The target was a DUF6984 family protein from Neisseria, possibly a single domain of it.

Target sequence: MAHPRPLDEREQRLLAILTARIFPPYRHSNFRHCGLVLPLDDGGMGSLRFVCPDAAAEETGGILPVAEYQADDSDGIPVLATLYALSDGSLYEIGIWKADFQAVRDFPP

Starting nanobody (VHH), numbered sequentially along the chain: QVQLVESGGGLVQAGGSLRLSCAASGSTFNIMIMGWYRQAPGKQRELVAAIFILGSIYYADSVKGRFTLSRDNAKNTVYLQMNSLKPEDTAVYYCNVYALQNYWGQGTQVTVSS

Folding the sequences together gives this model.
Amino acid sequence: MAHPRPLDEREQRLLAILTARIFPPYRHSNFRHCGLVLPLDDGGMGSLRFVCPDAAAEETGGILPVAEYQADDSDGIPVLATLYALSDGSLYEIGIWKADFQAVRDFPP
Amino acid sequence: QVQLVESGGGLVQAGGSLRLSCAASGSTFNIMIMGWYRQAPGKQRELVAAIFILGSIYYADSVKGRFTLSRDNAKNTVYLQMNSLKPEDTAVYYCNVYALQNYWGQGTQVTVSS
């Protein structure tokens, strides 16, 4: 089982890009996170679940896509990063979708 | 949860046209990507075309200029207009929707006779 860890430098840059692209309905929302992530078992695409120590039991209702960033992987295959948040403003996940469903090689930033 | 209803497949002569449709229902507020994949016998499933929530569209090189993907946001439906069909386009075509996770249609057969 993977352990929560801090975002690495690339992941911090990705989060910064996503935060700059918050969709207009959520632009004034105060999104929050504790700096820790669990990498998801998604075949190496790189999705990350946000975690906080001592958080209440996980509740998945009200998960909303609040930002996105699209670019090609180094192999030319499209990749979409989506920032998900709960309705209370807590960040939930960075979802990584690659069009061929293979591991991401070198997805900007 | 998202449910998908596909239609529009069939048999057509080379050079002909078909239009596929895929309607999504259920928890459609979370849809980030809608698109089409295809799989010919003995081959891997391949991306044909996808439309992203902000409107950009990706086409596989093999279909550029012949296929057009469009979306009706009010109906949560995508359409794949397939023109100038070739026998090489023969495959089962699958609708794909990404909304936190991937959802797949049942597949619709497209057969292009020479």
């Amino acid at each position: 089982m993977a352990h929560p860890r801090p975002l690495d430098e690339r992941e911090q840059r990705l989060l910064a890009i996503l935060t700059a692209r918050i969709f207009p309905p959520y632009r004034h929302s105060n999104f929050r996170h504790c700096g820790l992530v669990l990498p998801l078992d998604d075949g190496g695409m790189g999705s990350l679940r946000f975690v906080c120590p001592d958080a209440a039991a996980e509740e998945t209702g009200g998960i909303l896509p609040v930002a996105e960033y699209q670019a090609d992987d180094s192999d030319g295959i499209p990749v979409l990063a989506t920032l998900y948040a709960l309705s209370d403003g807590s960040l939930y996940e960075i979802g990584i979708w690659k069009a061929d469903f293979q591991a991401v090689r070198d997805f900007p930033p | 949860q998202v449910q998908l209803v596909e239609s529009g497949g069939g048999l057509v002569q080379a050079g002909g046209s078909l239009r596929l449709s895929c309607a999504a229902s259920g928890s459609t507020f979370n849809i980030m990507i809608m698109g089409w994949y295809r799989q010919a016998p003995g081959k891997q499933r391949e991306l044909v075309a996808a439309i992203f929530i902000l409107g950009s569209i990706y086409y596989a090189d093999s279909v550029k200029g012949r296929f057009t993907l469009s979306r009706d946001n009010a109906k949560n439906t995508v359409y794949l207009q397939m023109n100038s069909l070739k026998p090489e386009d023969t495959a089962v075509y699958y609708c794909n929707v990404y909304a936190l996770q991937n959802y797949w249609g049942q597949g619709t057969q497209v057969t292009v006779s020479s």

All structures and outcomes were computed, so every change in binding described here is a prediction rather than a measurement.

The first step made the replacements L54M and S56K in CDR2 of the binder. L54 had rested against target F23 and E68, and S56 had formed a hydrogen bond with target Q70. The modelled interface deteriorated, and the starting design remained the reference. M54 kept F23 and bonded to E68 through its backbone, but K56 found no stable partner, and binder M32 lost target P65 and T82. The long lysine may have been a poor substitute for a short hydroxyl side chain, although its effect was not isolated.

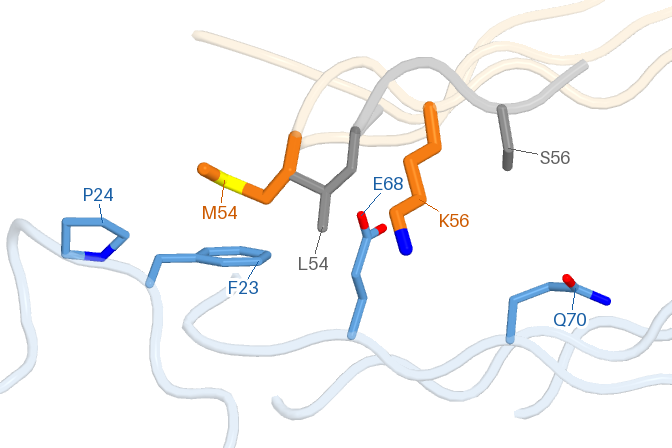
L54M and S56K near target F23, E68 and Q70, with old side chains in gray, new ones in orange and target residues in blue. Only one of the repeated predictions is pictured each time, with dashes for its possible hydrogen bonds; the description keeps to bonds found in a majority of the models.

Step 2 introduced Y58D in CDR2, where the tyrosine had lain against target P78. Computed binding went up, and this variant became the reference. D58 only grazed P78, and binder N30 lost its contact with target P65. The ring was evidently dispensable, but the contacts did not explain the gain.

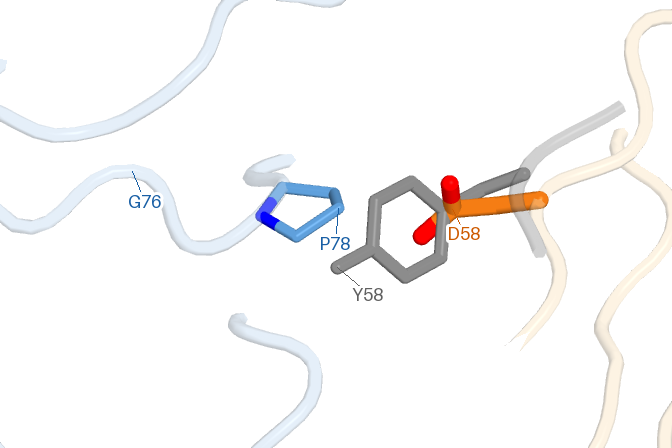
Y58D beside target G76 and P78.

Step 3 combined F29A in CDR1 with Y98Q in CDR3, replacing rings that had contacted target L64 and W97, respectively. The modelled interface deteriorated sharply. The binder could no longer be placed reliably on the target. Loss of aromatic packing against W97 was a plausible cause, though F29A may have contributed.

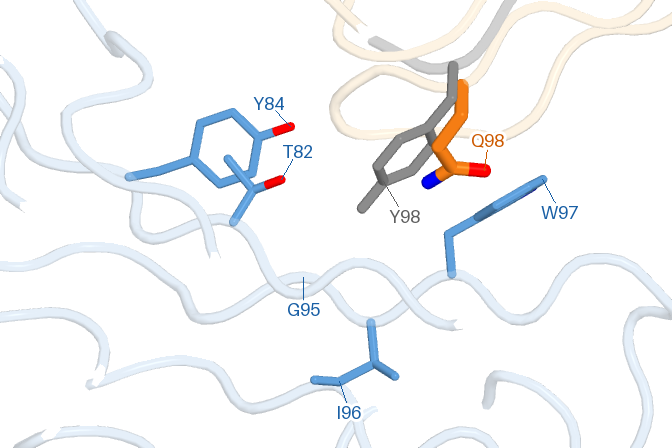
Y98Q among target T82, Y84, G95, I96 and W97.

In step 4, S56Q lengthened the CDR2 side chain that was hydrogen-bonded to target Q70. Computed binding went down by a large margin. Q56 kept the bond and binder F29 reached target I63, but binder M32 lost target E68 and L80. As with the earlier lysine, a longer residue here may have disturbed the seating of neighboring CDR1.

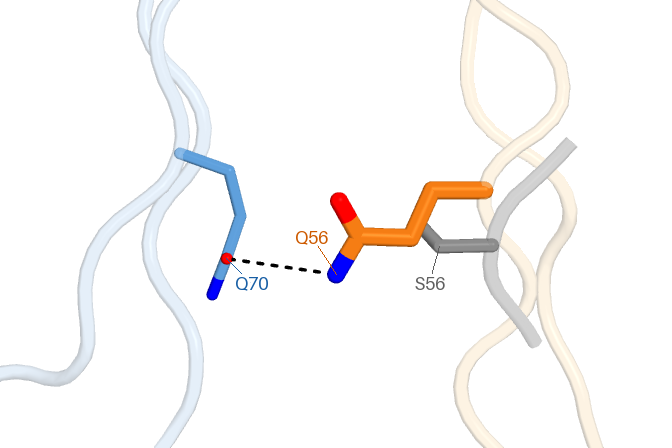
S56Q next to target Q70.

Step 5 tested Y98D alone, exchanging the CDR3 ring that lay against target W97 for a carboxylate. The modelled interface deteriorated severely. No dependable binding geometry emerged. A short, charged side chain probably could not cover the tryptophan as tyrosine had, and would be costly to bury there.

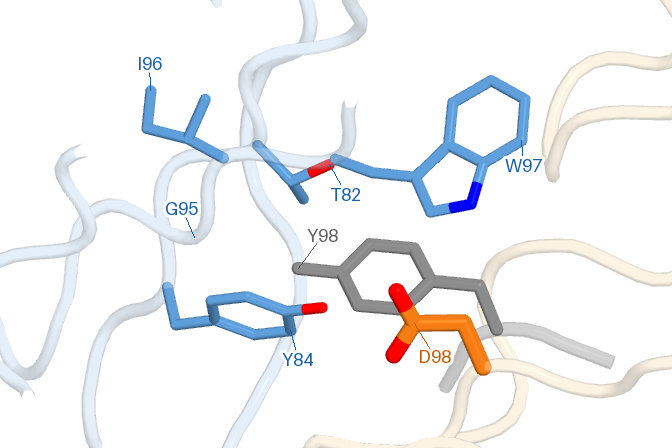
Y98D with target Y84, G95, I96 and W97.

Step 6 paired F52P with D58Y in CDR2. F52 had contacted target Q70, L80 and W97, whereas D58 had only brushed target P78. Computed binding went down. Y58 restored packing against P78, but P52 made only marginal contacts and none with W97. Binder S56 also lost its bond to Q70, and binder M32 lost L80. Proline was probably too small to fill the phenylalanine's place, and restoring the tyrosine reversed an earlier gain.

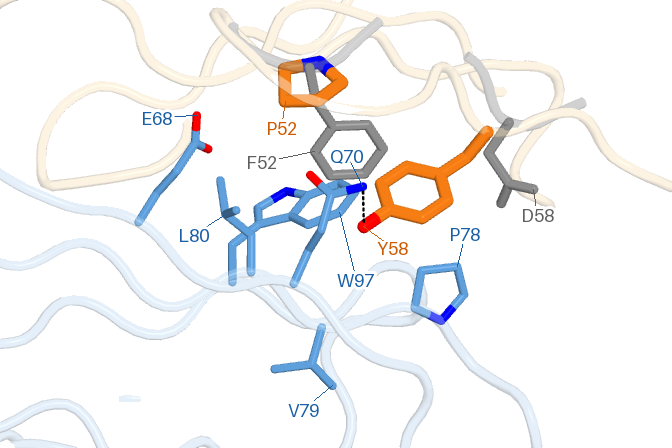
F52P and D58Y near target Q70, P78, L80 and W97.

The replacements in step 7 were I33N in CDR1 and F52L in CDR2. Both original residues had lain on target L80 and W97, with F52 also touching Q70. A large deterioration of the modelled interface followed. The position of the binder became uncertain. A polar amide and a smaller aliphatic side chain together probably left this hydrophobic patch poorly covered.

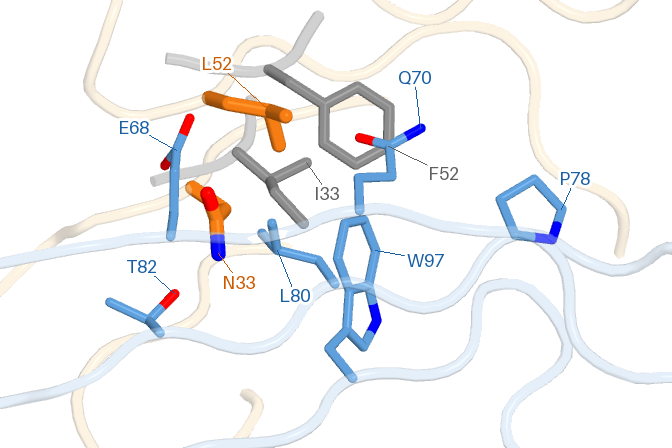
I33N and F52L around target Q70, L80 and W97.

Step 8 made D58N and, in CDR3, L100A. D58 had been at the edge of target P78, while L100 had contacted target I63 and Y84 and bonded to Y84 through its backbone. Computed binding went down. N58 touched P78 and formed a hydrogen bond with target Q70, but A100 had no lasting contact. The binder shifted, drawing its M32 away from target P65, E68 and L80. Shortening the leucine may have released an anchor that the new bond could not replace.

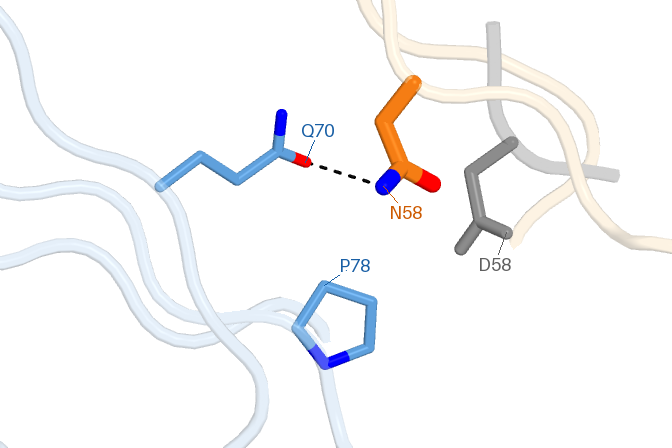
D58N beside target Q70 and P78.

Step 9 combined F52M and Y98S. Both binder rings had contacted target W97, and F52 had also covered Q70 and L80. The modelled interface deteriorated markedly, with no reliable placement of the binder. Flexible methionine and small, polar serine presumably could not reproduce the broad surfaces that had met the tryptophan.

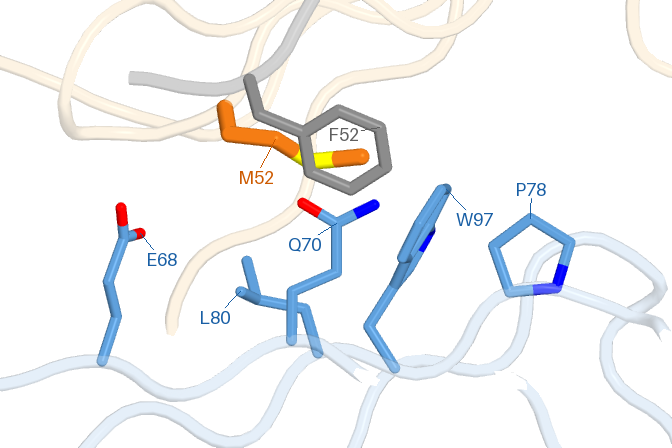
F52M near target Q70, L80 and W97.

In step 10, F52P was joined by L100K. Binder F52 had rested on target Q70, L80 and W97, and L100 on target I63 and Y84. Computed binding went down steeply. The complex had no well-defined arrangement. F52P had been less damaging in step 6, suggesting that a charge at the leucine's largely nonpolar site added to the loss, although the two variants also differed at position 58.

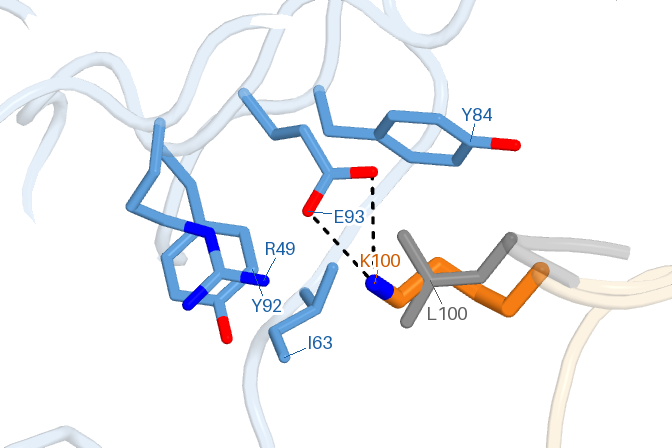
L100K among target R49, I63, Y84, Y92 and E93.

Step 11 altered CDR3 with Y98H and N102M. Y98 had lain against target W97, while N102 had formed a hydrogen bond with W97 and touched target F101. The modelled interface deteriorated greatly. The binder again lacked a credible placement. Histidine offered a smaller, more polar ring and methionine could not reproduce the amide's bond, so either might have been responsible.

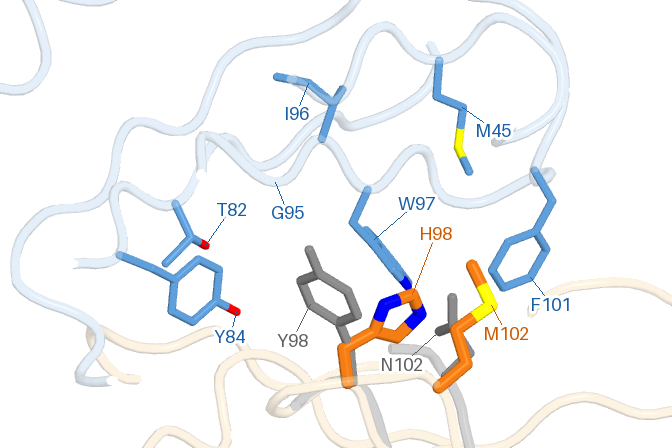
Y98H and N102M, laid onto the reference pose, near target I96, W97 and F101.

Step 12 introduced F52W and D58N in CDR2. The phenylalanine had contacted target Q70, L80 and W97, and the aspartate had skimmed target P78. Computed binding went down substantially. Yet W52 retained those partners, and both new residues touched P78. The contacts did not account for the loss, though a bulkier ring or removal of the negative charge might have mattered.

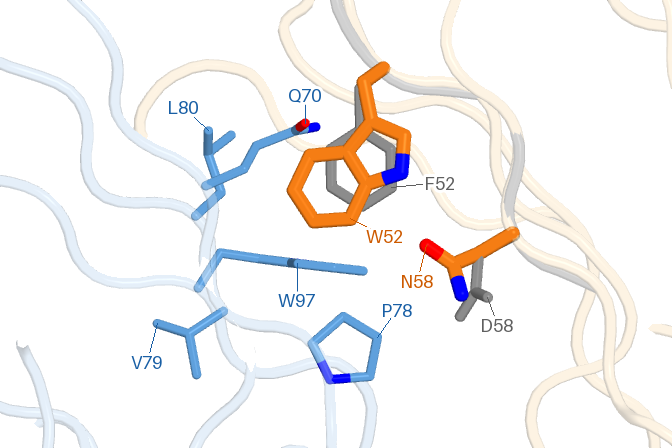
F52W and D58N with target Q70, P78, L80 and W97.

Step 13 made F29E and N30S in CDR1. F29 had rested on target L64, and N30 had only lightly touched target I63, L64 and P65. The modelled interface improved, and both replacements entered the reference alongside D58. E29 made only slight contact with L64 and P65, while S30 formed a hydrogen bond with the backbone of I63. The short hydroxyl side chain may have allowed a close approach to the target's main chain, but neither replacement was tested alone.

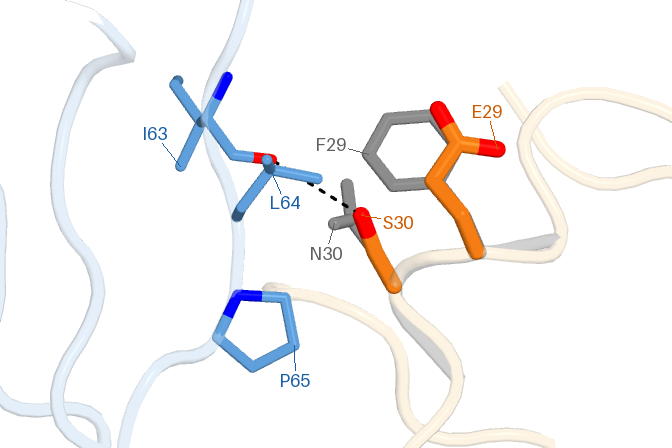
F29E and N30S beside target I63, L64 and P65.

Step 14 paired I33Y in CDR1 with A99P in CDR3. Binder I33 had contacted target L80 and W97, and binder A99 had grazed target Y84. Computed binding went down sharply, and no trustworthy pose remained. Tyrosine may have crowded the isoleucine's site, or proline may have distorted the backbone between binder Y98 and L100.

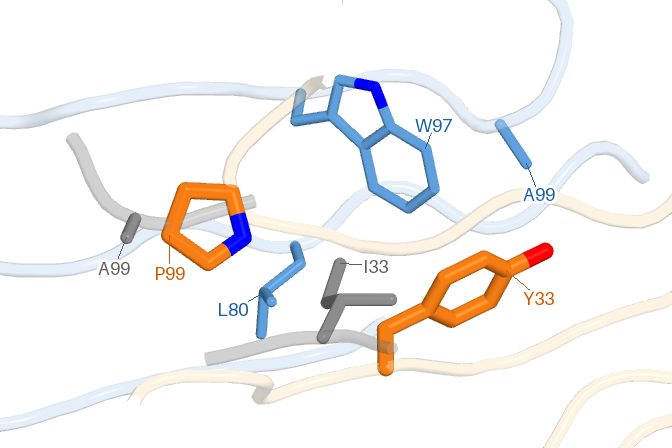
I33Y and A99P near target L80, W97 and A99.

In step 15, D58S and Y98R replaced a binder aspartate loosely touching target Q70 and P78 and the tyrosine lying against target W97. The modelled interface deteriorated heavily. S58 stayed peripheral, while R98 contacted W97 and bonded to the backbone of target I96. The backbone bond to target Y84 moved from binder L100 to A99, and binder N102 lost its bond to W97. Arginine thus reached the tryptophan, but apparently at the cost of rearranging CDR3.

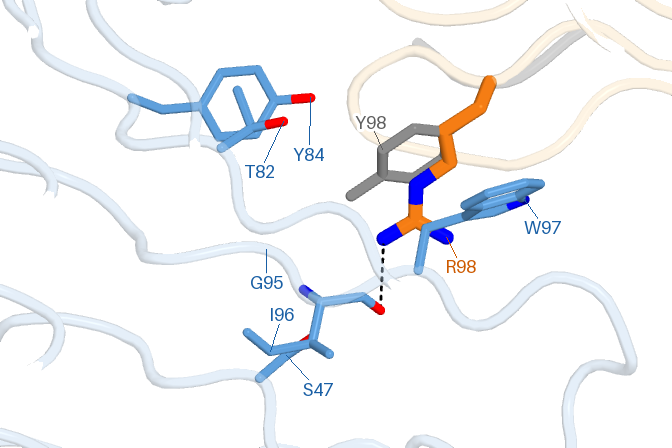
Y98R among target Y84, G95, I96 and W97.

Step 16 combined I33T and L100F. Binder I33 had covered target L80 and W97, and L100 had contacted target I63 and Y84. A large drop in computed binding resulted. F100 kept the backbone bond to Y84 and extended to target Y92 and E93, whereas T33 retained W97 but lost L80. Weaker hydrophobic packing at position 33 may have outweighed the added reach, although the larger ring could itself have fitted poorly.

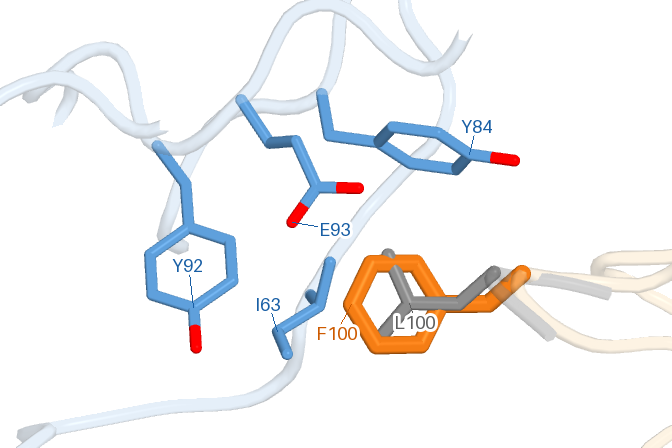
L100F with target I63, Y84, Y92 and E93.

Step 17 made M32A in CDR1 and I53L in CDR2. M32 had spanned target P65, E68, L80 and T82, while I53 had no persistent contact with the target. The modelled interface improved, making this variant the reference. A32 touched only T82, but L53 settled against target F23 and P65, and the backbones of binder L53 and L54 bonded to E68. Binder S30 gained a backbone bond to target Y84 and binder N96 a bond to target W97, while binder S56 lost its bond to target Q70. Removing the methionine's bulk may have made room for the leucine and let the loops sit closer.

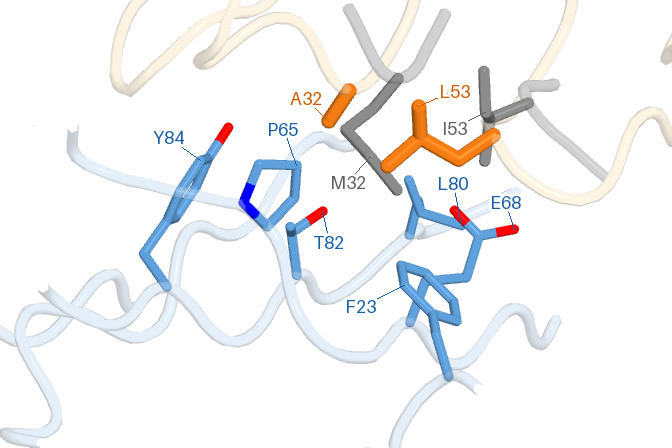
M32A and I53L near target F23, P65, E68 and T82.

Step 18 introduced S30R and D58Y. Binder S30 had bonded to the backbone of target I63 and, through its own backbone, to target Y84, while D58 had brushed target Q70 and P78. Computed binding was essentially unchanged, and the reference was retained. R30 kept the Y84 bond and lay against I63, Y58 contacted P78, and binder Y98 lost a bond to the backbone of target I96. Added packing may have offset the lost hydrogen bonds.

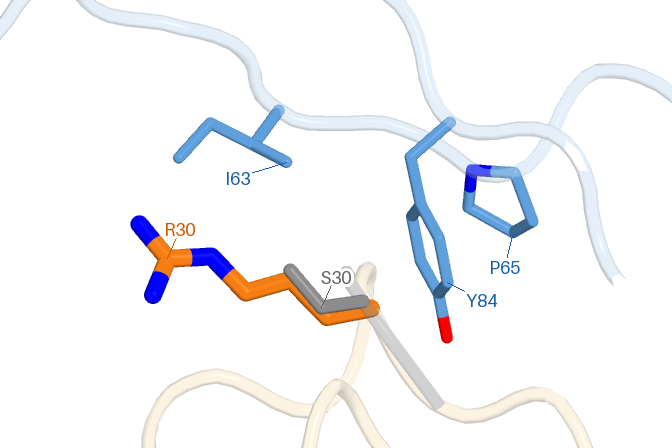
S30R beside target I63, P65 and Y84.

Step 19 restored the starting CDR1 residues with E29F and A32M. In the reference, E29 had contacted target G62 and L64, and A32 had touched target T82. Computed binding went down considerably. F29 moved onto target I63 and M32 regained target P65, while binder L53 lost P65 and binder S30 lost its bonds to I63 and target Y84. This suggested that M32 and L53 competed for the same surface, though the phenylalanine may also have displaced the loop.

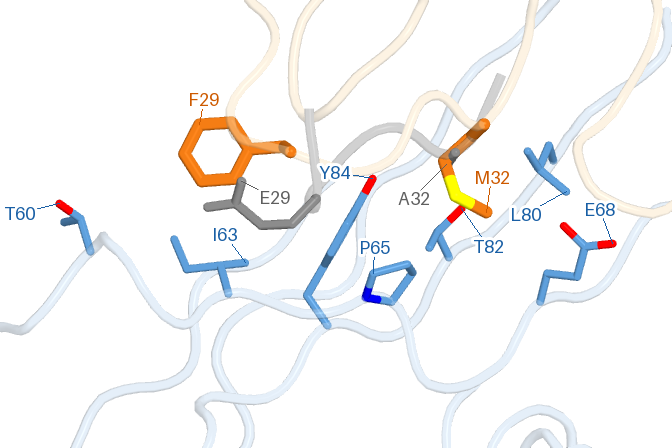
E29F and A32M near target I63, P65, T82 and Y84.

The best design overall was that of step 17, carrying F29E, N30S, M32A, I53L and Y58D. Its computed binding was far above that of the starting design, and its interface was predicted with confidence.

Final sequence: QVQLVESGGGLVQAGGSLRLSCAASGSTESIAIMGWYRQAPGKQRELVAAIFLLGSIDYADSVKGRFTLSRDNAKNTVYLQMNSLKPEDTAVYYCNVYALQNYWGQGTQVTVSS

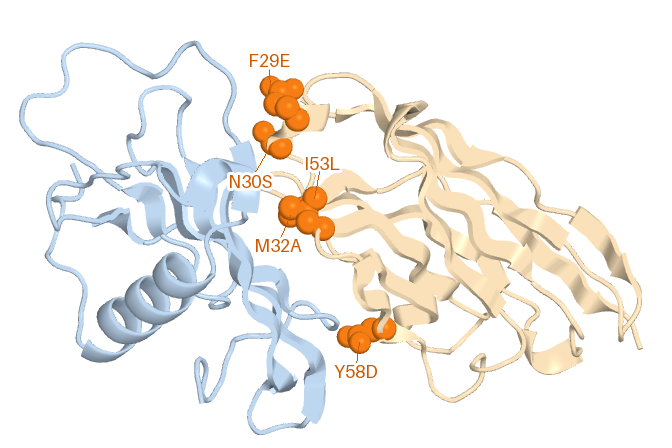
The final complex, with the target in pale blue, the binder in pale orange and side chains that differ from the start as orange spheres.

The predictions favored a hydrophobic core around target W97 and L80, formed by binder I33, F52 and Y98. Tyrosine at 98 had the most direct support, and every variant altering any of these positions did worse, although most carried a second replacement. On one flank, binder L100 covered target I63, Y84, Y92 and E93, with a backbone bond to Y84. Binder Y37, N102 and W104 met target F101, though Y37 and W104 were never varied.

Around this core, the predictions favored a small residue at binder position 32 paired with leucine at 53, with L53 and L54 covering target F23 and bonding to E68 through their backbones. Glutamate at 29 with serine at 30 suited the target's G62 to L64 stretch, and aspartate suited peripheral position 58, although a variant with arginine at 30 and tyrosine at 58 did about as well. The changes to avoid were polar or charged residues in the core, smaller or larger substitutes for F52, a shortened or charged side chain at 100, long side chains at 56, and renewed bulk at 29 and 32 together.